Target, a bacterial DUF4143 domain-containing protein: MCHFLSDVEGYKTDLHFLRDVEGREVDFLVTENRRPWFAVEVKAGSKEVSKNLTYFGQRLEIPFRYQVVSEKDVDIRKDTVRIISLDRFLVSLV

Starting nanobody, numbered sequentially along the chain: QVQLVESGGGLVQAGGSLRLSCAASGFLSPMRIDHWYRQAPGKEREWVAAIDGLGGDTHYADSVKGRFTISRDNAKNTVYLQMNSLKPEDTAVYYCNVISLISLISVPSYWGQGTQVTVSA

Modelled complex:
Amino acid sequence: MCHFLSDVEGYKTDLHFLRDVEGREVDFLVTENRRPWFAVEVKAGSKEVSKNLTYFGQRLEIPFRYQVVSEKDVDIRKDTVRIISLDRFLVSLV
Amino acid sequence: QVQLVESGGGLVQAGGSLRLSCAASGFLSPMRIDHWYRQAPGKEREWVAAIDGLGGDTHYADSVKGRFTISRDNAKNTVYLQMNSLKPEDTAVYYCNVISLISLISVPSYWGQGTQVTVSA
């Protein structure tokens, strides 16, 4: 895609579910112009890094990888994943 | 309605430095990614750097690693690109871009109008 950027033409953003044939899931991935930017997996706790988020993050070269947890006052990094409390995450589910 | 306004561009000699700013007005979710892109005449727009809205995590294109630093000031709702050791190859219009996750059905993307950076030999 050459010369597709302008205020009028804009890059397209998309939101995807990630699931492979082996049943691995990540709740969603955001892309812009088909390039992956961030993925989110919602988990109960921060004790273990999501294996699925790590797997898809590496295979799809996703720069920002978030594990969102119900525990309060969590904002830590384990490997390439940022584990963060839901209250720090201002996403409204519709 | 979100508006992004770039500033700080100009003419600079090779080896010099510039700091670009991208000031945002309007509401942006903390769950967002701020980017800098650039486009030289006759070339495709290319990604330069990214920082998450929560701060602290940054990524760079290989061509600018070690020379450019992206940062944010949340009090001013502004993202910066510090460009050091500038080369003529860095000459381009620089654009800021924000993708924001506000719901599972809406991921708006916003662009500024761009600021010209010219690096002379």

The site centres on target strands bearing Phe28, Trp37, Phe38, Phe64 and Tyr66, with helical Phe89 and Leu93 alongside and the charged Glu32, Arg77 and Arg82 also within reach. Every structure and binding effect here is computed, not measured. Each round makes replacements in the parent, the best nanobody so far.

## Round 1

What happens with glutamine, threonine, tyrosine and phenylalanine in place of Asp52, Asn97, Leu101 and Leu104, respectively? Predicted binding is greatly reduced, and no reliable complex emerges. In the parent, Asp52 bonds to target Tyr66 and Arg82, Asn97 bonds to target Glu32, and both leucines touch target Phe28. Lost charge or added bulk could be responsible.

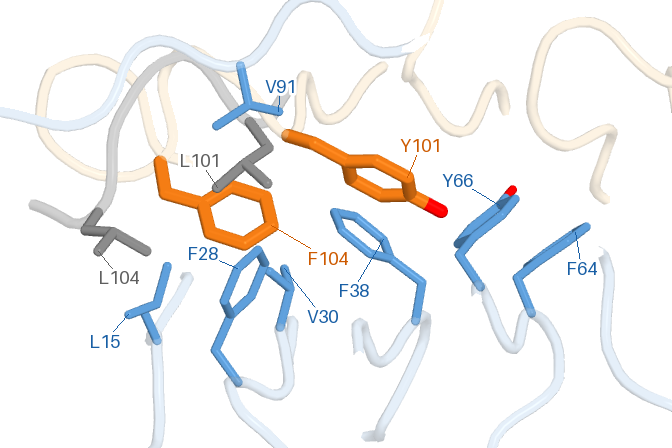
Phe104 and Tyr101, overlaid on the parent's pose near target Phe28 and Phe38, with old side chains gray, new ones orange and target residues blue. Here and below, any dashes link polar atoms that lie close in one sampled model; a bond that most other predictions lack is treated as absent in the text.

## Round 2

How does the nanobody fare with lysine, leucine, tyrosine and arginine in place of Gly55, Ile99, Leu101 and Ser103? It comes out far behind in the prediction, with no dependable placement. Gly55's backbone originally bonds to target Arg82, which a positive lysine might repel. Ile99 and Leu101 rest on target aromatic rings, so altered fit is another possibility.

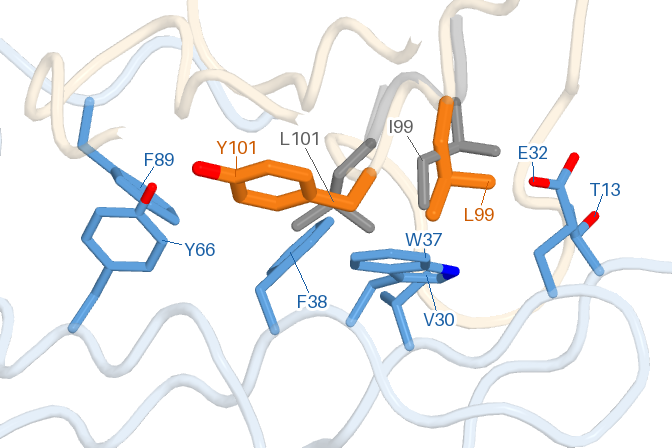
Tyr101 and Leu99, overlaid on the parent's pose near target Trp37 and Phe38.

## Round 3

Does leucine in place of Ile51 matter? It is predicted to be tolerated, with binding essentially unchanged. Either side chain only grazes target Phe64, which probably explains the indifference. The parent stays.

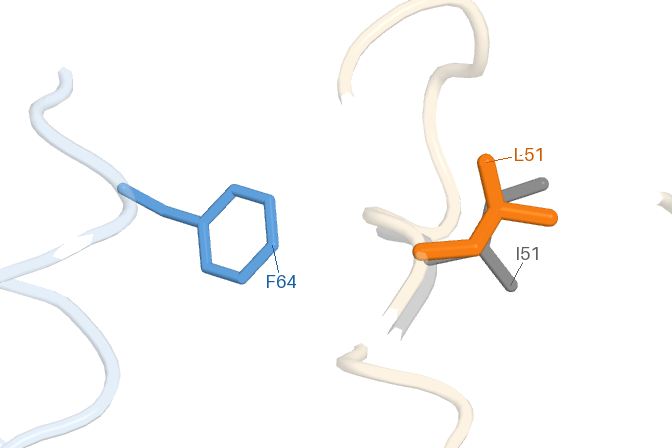
Leucine in place of Ile51, beside target Phe64.

## Round 4

What about proline in place of Ile102, in CDR3? This is predicted to be severely damaging, leaving the binding position uncertain. Ile102 has no consistent target contact to lose. Proline restricts the backbone, however, and may distort the loop that presents neighbouring Leu101.

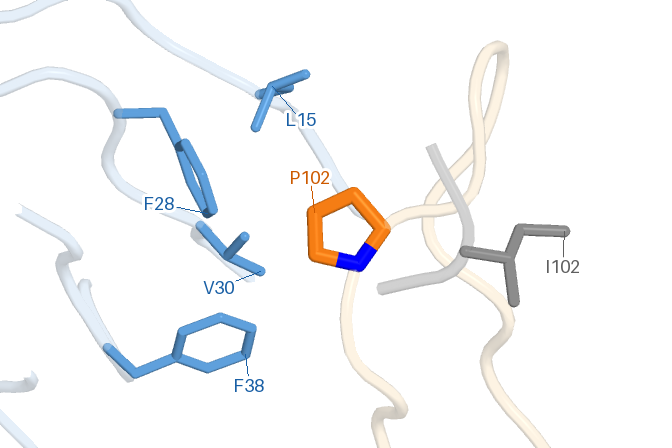
Proline in place of Ile102, with target Leu15, Phe28 and Phe38.

## Round 5

What follows from proline, aspartate, isoleucine and tyrosine in place of Asp52, Ile99, Leu104 and Ile105? The variant is a much poorer predicted binder and lacks a convincing pose. Ile99 lies against target Trp37 and Glu32, where aspartate would face a greasy ring and a like charge. Proline also cannot supply Asp52's side-chain bonds, so the cause remains open.

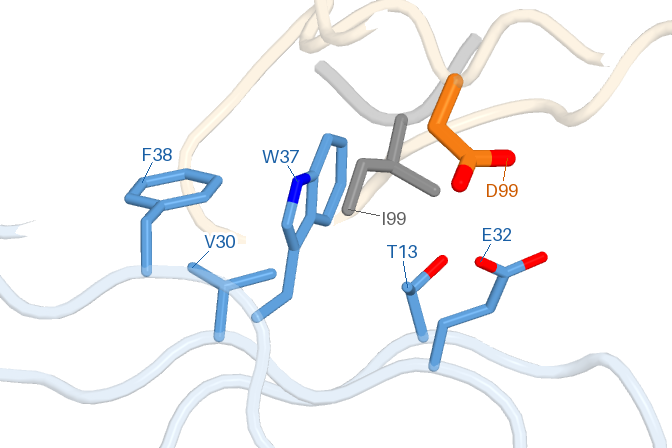
Aspartate in place of Ile99, near target Glu32 and Trp37.

## Round 6

What does glutamate in place of Asp57 do? Predicted binding is improved, and this becomes the parent. Both acids touch target Phe64 and form a salt bridge with target Arg77. Elsewhere, Met31 gains contact with target Ser92, while Asp52 loses its bridge to target Arg82. The longer side chain may let the nanobody settle differently while staying paired with Arg77.

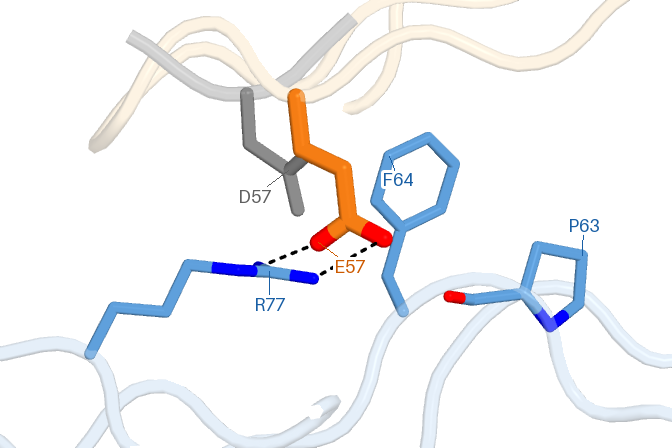
Glutamate in place of Asp57, beside target Phe64 and Arg77.

## Round 7

Now consider arginine, phenylalanine, isoleucine and arginine in place of Pro30, Met31, His35 and Ile105: how do they perform? Together they are predicted to be advantageous, and all are carried forward.

Arg30 adds a backbone-to-backbone hydrogen bond with target Ser92, plausibly because it has the amide hydrogen that proline lacks. Phe31 keeps methionine's contacts with target Phe38, Tyr66, Phe89, Ser92 and Leu93, a largely hydrophobic patch suited to a ring. Ile35 meets target Trp37 as histidine did, and Arg105 makes no lasting contact. No single replacement can claim the gain.

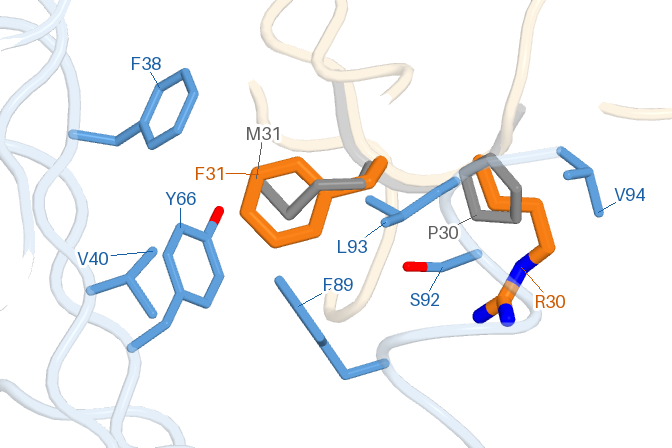
Phe31 and Arg30, with target Phe38, Tyr66, Phe89 and Ser92.

## Round 8

What is the effect of alanine in place of Gly55? It is predicted to impair binding sharply, and no trustworthy pose results. By now Gly55 only brushes target Arg82, so contacts explain little. Since the lysine-containing variant also fell behind, CDR2 may need a backbone shape that glycine adopts most easily.

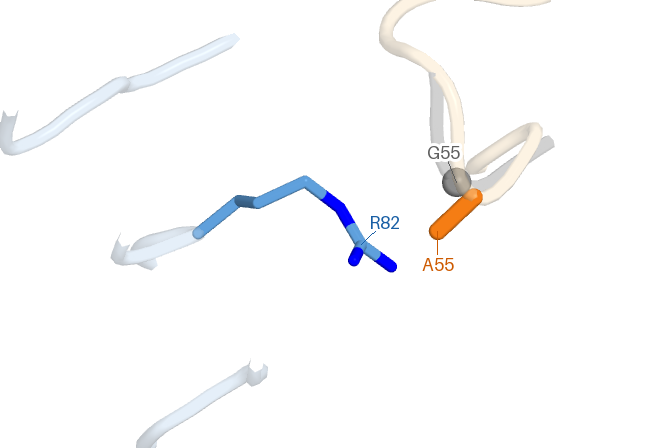
Ala55, overlaid on the parent's pose beside target Arg82.

## Round 9

Where do serine, aspartate, methionine and leucine in place of Ile33, Ile35, Glu57 and His59 leave the design? Far behind in the prediction, without a credible complex. The isoleucines, which cover target Trp37, Phe38 and Phe64, turn polar. Meanwhile, the groups bonding to target Arg77 and the Pro63 backbone turn nonpolar. Either mismatch could contribute.

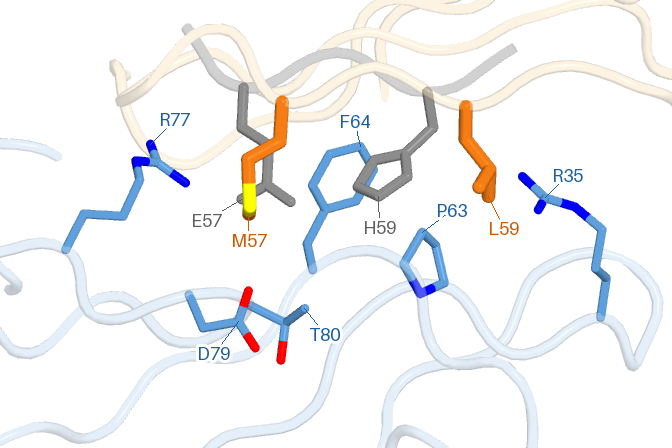
Met57 and Leu59, with target Pro63, Phe64 and Arg77.

## Round 10

How does glycine in place of Asn97 turn out? Predicted binding is heavily reduced, and the docking becomes unreliable. Glycine has no side chain to keep asparagine's hydrogen bond with target Glu32, and it may also loosen the base of CDR3.

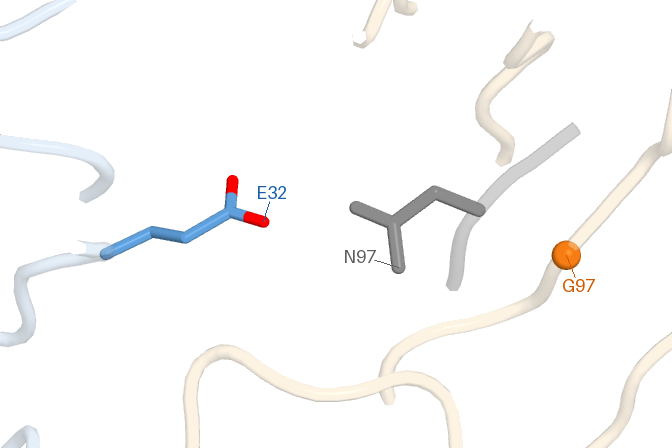
Glycine in place of Asn97, near target Glu32.

## Round 11

What comes of histidine, phenylalanine, arginine and leucine in place of Arg30, Leu54, Leu101 and Ser103? The set is predicted to be very damaging and yields no clear binding mode. In the parent, Arg30 meets target Ser92, Leu54 meets target Tyr66, and Leu101 nestles among target Phe28, Phe38, Phe89 and Leu93. A charge in that oily pocket is a likely burden, though it is not tested alone.

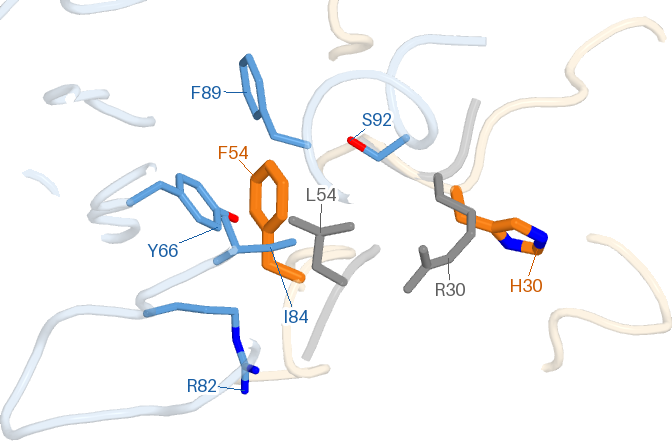
Phe54 and His30, overlaid on the parent's pose near target Tyr66 and Ser92.

## Round 12

And valine in place of Leu101, by itself? This makes a far poorer predicted binder. Valine keeps target Phe38 but no longer reaches Phe28, Phe89 or Leu93. The nanobody shifts, and Arg30 loses its hold on target Ser92. Being hydrophobic appears insufficient here without leucine's reach.

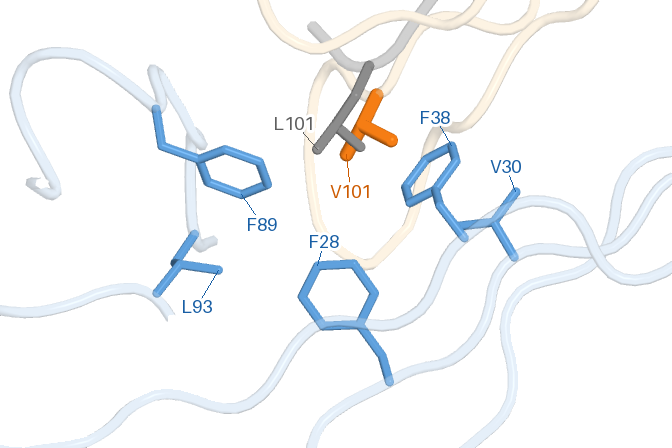
Valine in place of Leu101, among target Phe28, Phe38, Phe89 and Leu93.

## Round 13

What changes with methionine, valine, valine and glycine in place of Phe31, Ala50, Leu101 and Ser106? Predicted binding is again much reduced. Positions 31 and 50 keep their partners, and 106 still has no stable one. Val101 misses target Phe28 and Phe89, making it the leading suspect given its result alone.

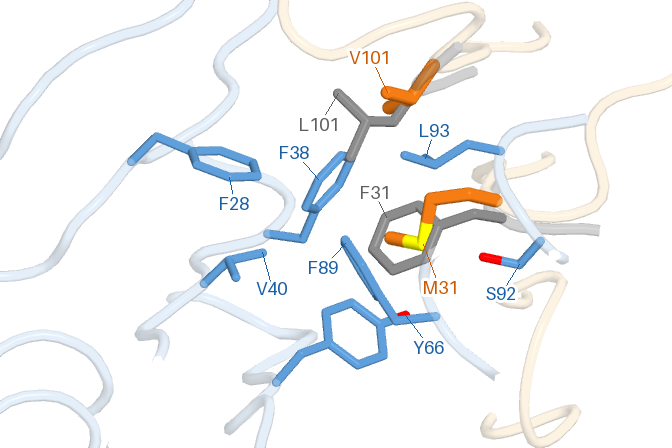
Met31 and Val101, with target Phe28, Phe38, Phe89 and Leu93.

## Round 14

What does glycine in place of Ile33 bring? It is predicted to impair binding greatly. Isoleucine sits against target Phe38 and Phe64, whereas glycine scarcely reaches them. The pose moves, separating Phe31 from target Phe38 and Arg30 from target Ser92. Ile33 seems to help seat the rest of CDR1.

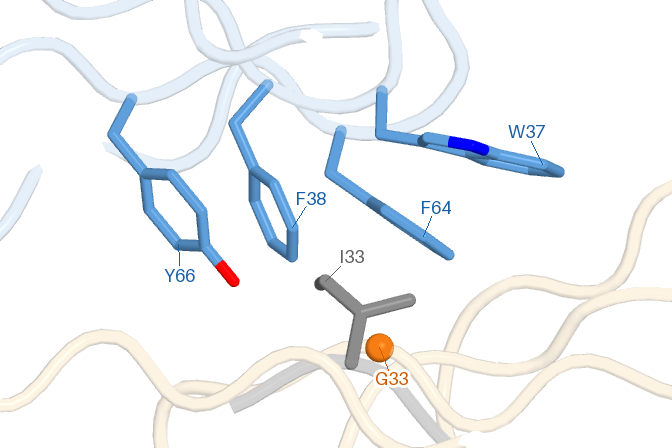
Glycine in place of Ile33, near target Phe38 and Phe64.

## Round 15

How do tryptophan, proline, threonine and lysine in place of Leu54, Glu57, Ser106 and Ser109 compare? They come out behind in the prediction. Trp54 adds contacts with target Arg82 and Ile84 and a hydrogen bond to target Asp75. Lys109 turns serine's hydrogen bond with target Glu32 into a salt bridge. But Pro57 cannot pair with target Arg77, and CDR1 loses its backbone bonds to target Ser92. Those losses may outweigh the additions.

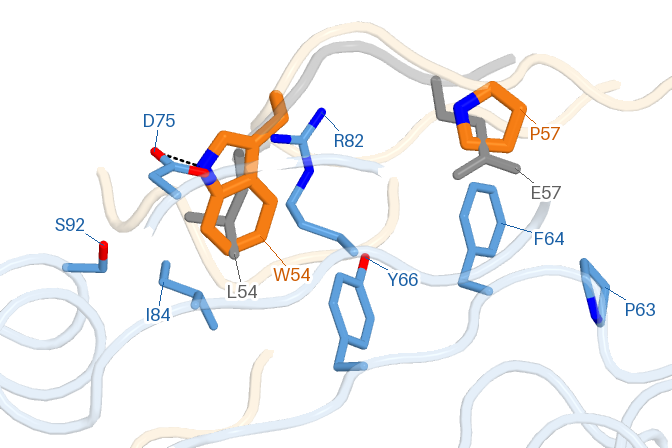
Trp54 and Pro57, with target Tyr66, Asp75, Arg82 and Ile84.

## Round 16

What if the nanobody has isoleucine, leucine, phenylalanine and proline in place of His59, Ile99, Leu101 and Ser109? Predicted binding is reduced by a wide margin, and the pose shifts. Ile59 and Pro109 give up hydrogen bonds to target Pro63 and Glu32, and Leu99 also leaves Glu32. Phe101 reaches target Tyr66 but loses Phe28 and Leu93, while Arg30 parts from target Ser92. New hydrophobic contacts apparently do not compensate.

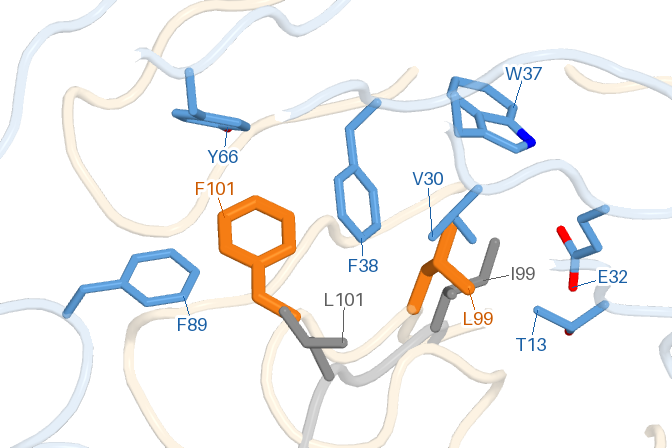
Leu99 and Phe101, with target Trp37, Phe38, Tyr66 and Phe89.

## Round 17

What results from phenylalanine in place of Ile33? It is predicted to be highly damaging. The ring keeps target Phe38 and Phe64 and adds Tyr66. However, Leu54 loses target Tyr66, and Tyr37 loses target Tyr11 and Glu32, although Trp111 gains a bond to Glu32. Taken with the glycine and serine variants, this suggests that position 33 needs a medium-sized hydrophobic side chain.

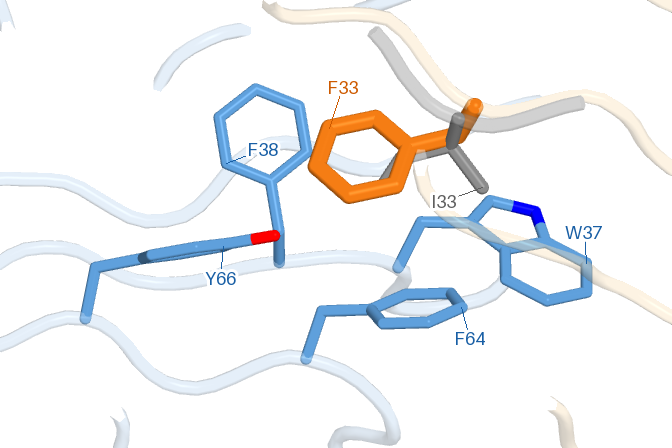
Phenylalanine in place of Ile33, beside target Phe38, Phe64 and Tyr66.

## What this target asks of a binder

The best design comes from round 7 and carries Arg30, Phe31, Ile35, Glu57 and Arg105. It is a far better predicted binder than the start, with moderate confidence in its modelled interface.

Its sequence is: QVQLVESGGGLVQAGGSLRLSCAASGFLSRFRIDIWYRQAPGKEREWVAAIDGLGGETHYADSVKGRFTISRDNAKNTVYLQMNSLKPEDTAVYYCNVISLISLRSVPSYWGQGTQVTVSA

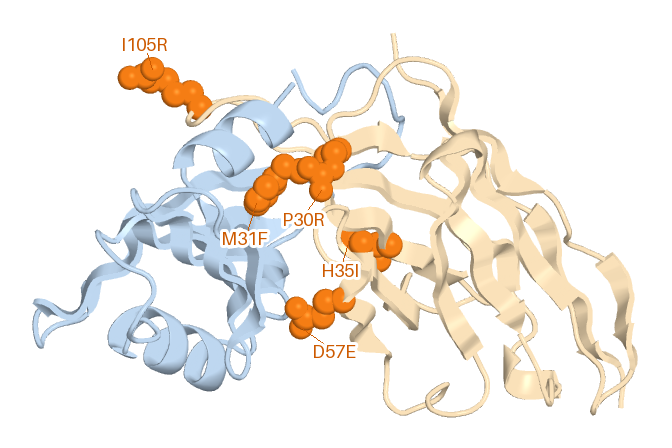
The final complex, with the target pale blue, the nanobody pale orange and side chains that differ from the start as orange spheres.

The predictions favor closely fitted hydrophobic side chains over the target's aromatic surface: Ile33 against Phe38 and Phe64, and Leu101 among Phe28, Phe38, Phe89 and Leu93. The nanobody's Phe31 extends that cover, while its Ile35, Trp47, Ala50 and Ile99 surround target Trp37.

Around this core, they favor glutamate at 57 for target Arg77 and asparagine at 97 for target Glu32. The preferred design also hydrogen-bonds through Asp52, His59, Ser109 and the CDR1 backbone to target Tyr66, Pro63, Glu32 and Ser92, respectively, though these contributions are not isolated.

The predictions argue against resizing Ile33 or Leu101, adding a side chain at Gly55, or putting proline at 102. Extra contacts offer no assured gain when they displace existing ones.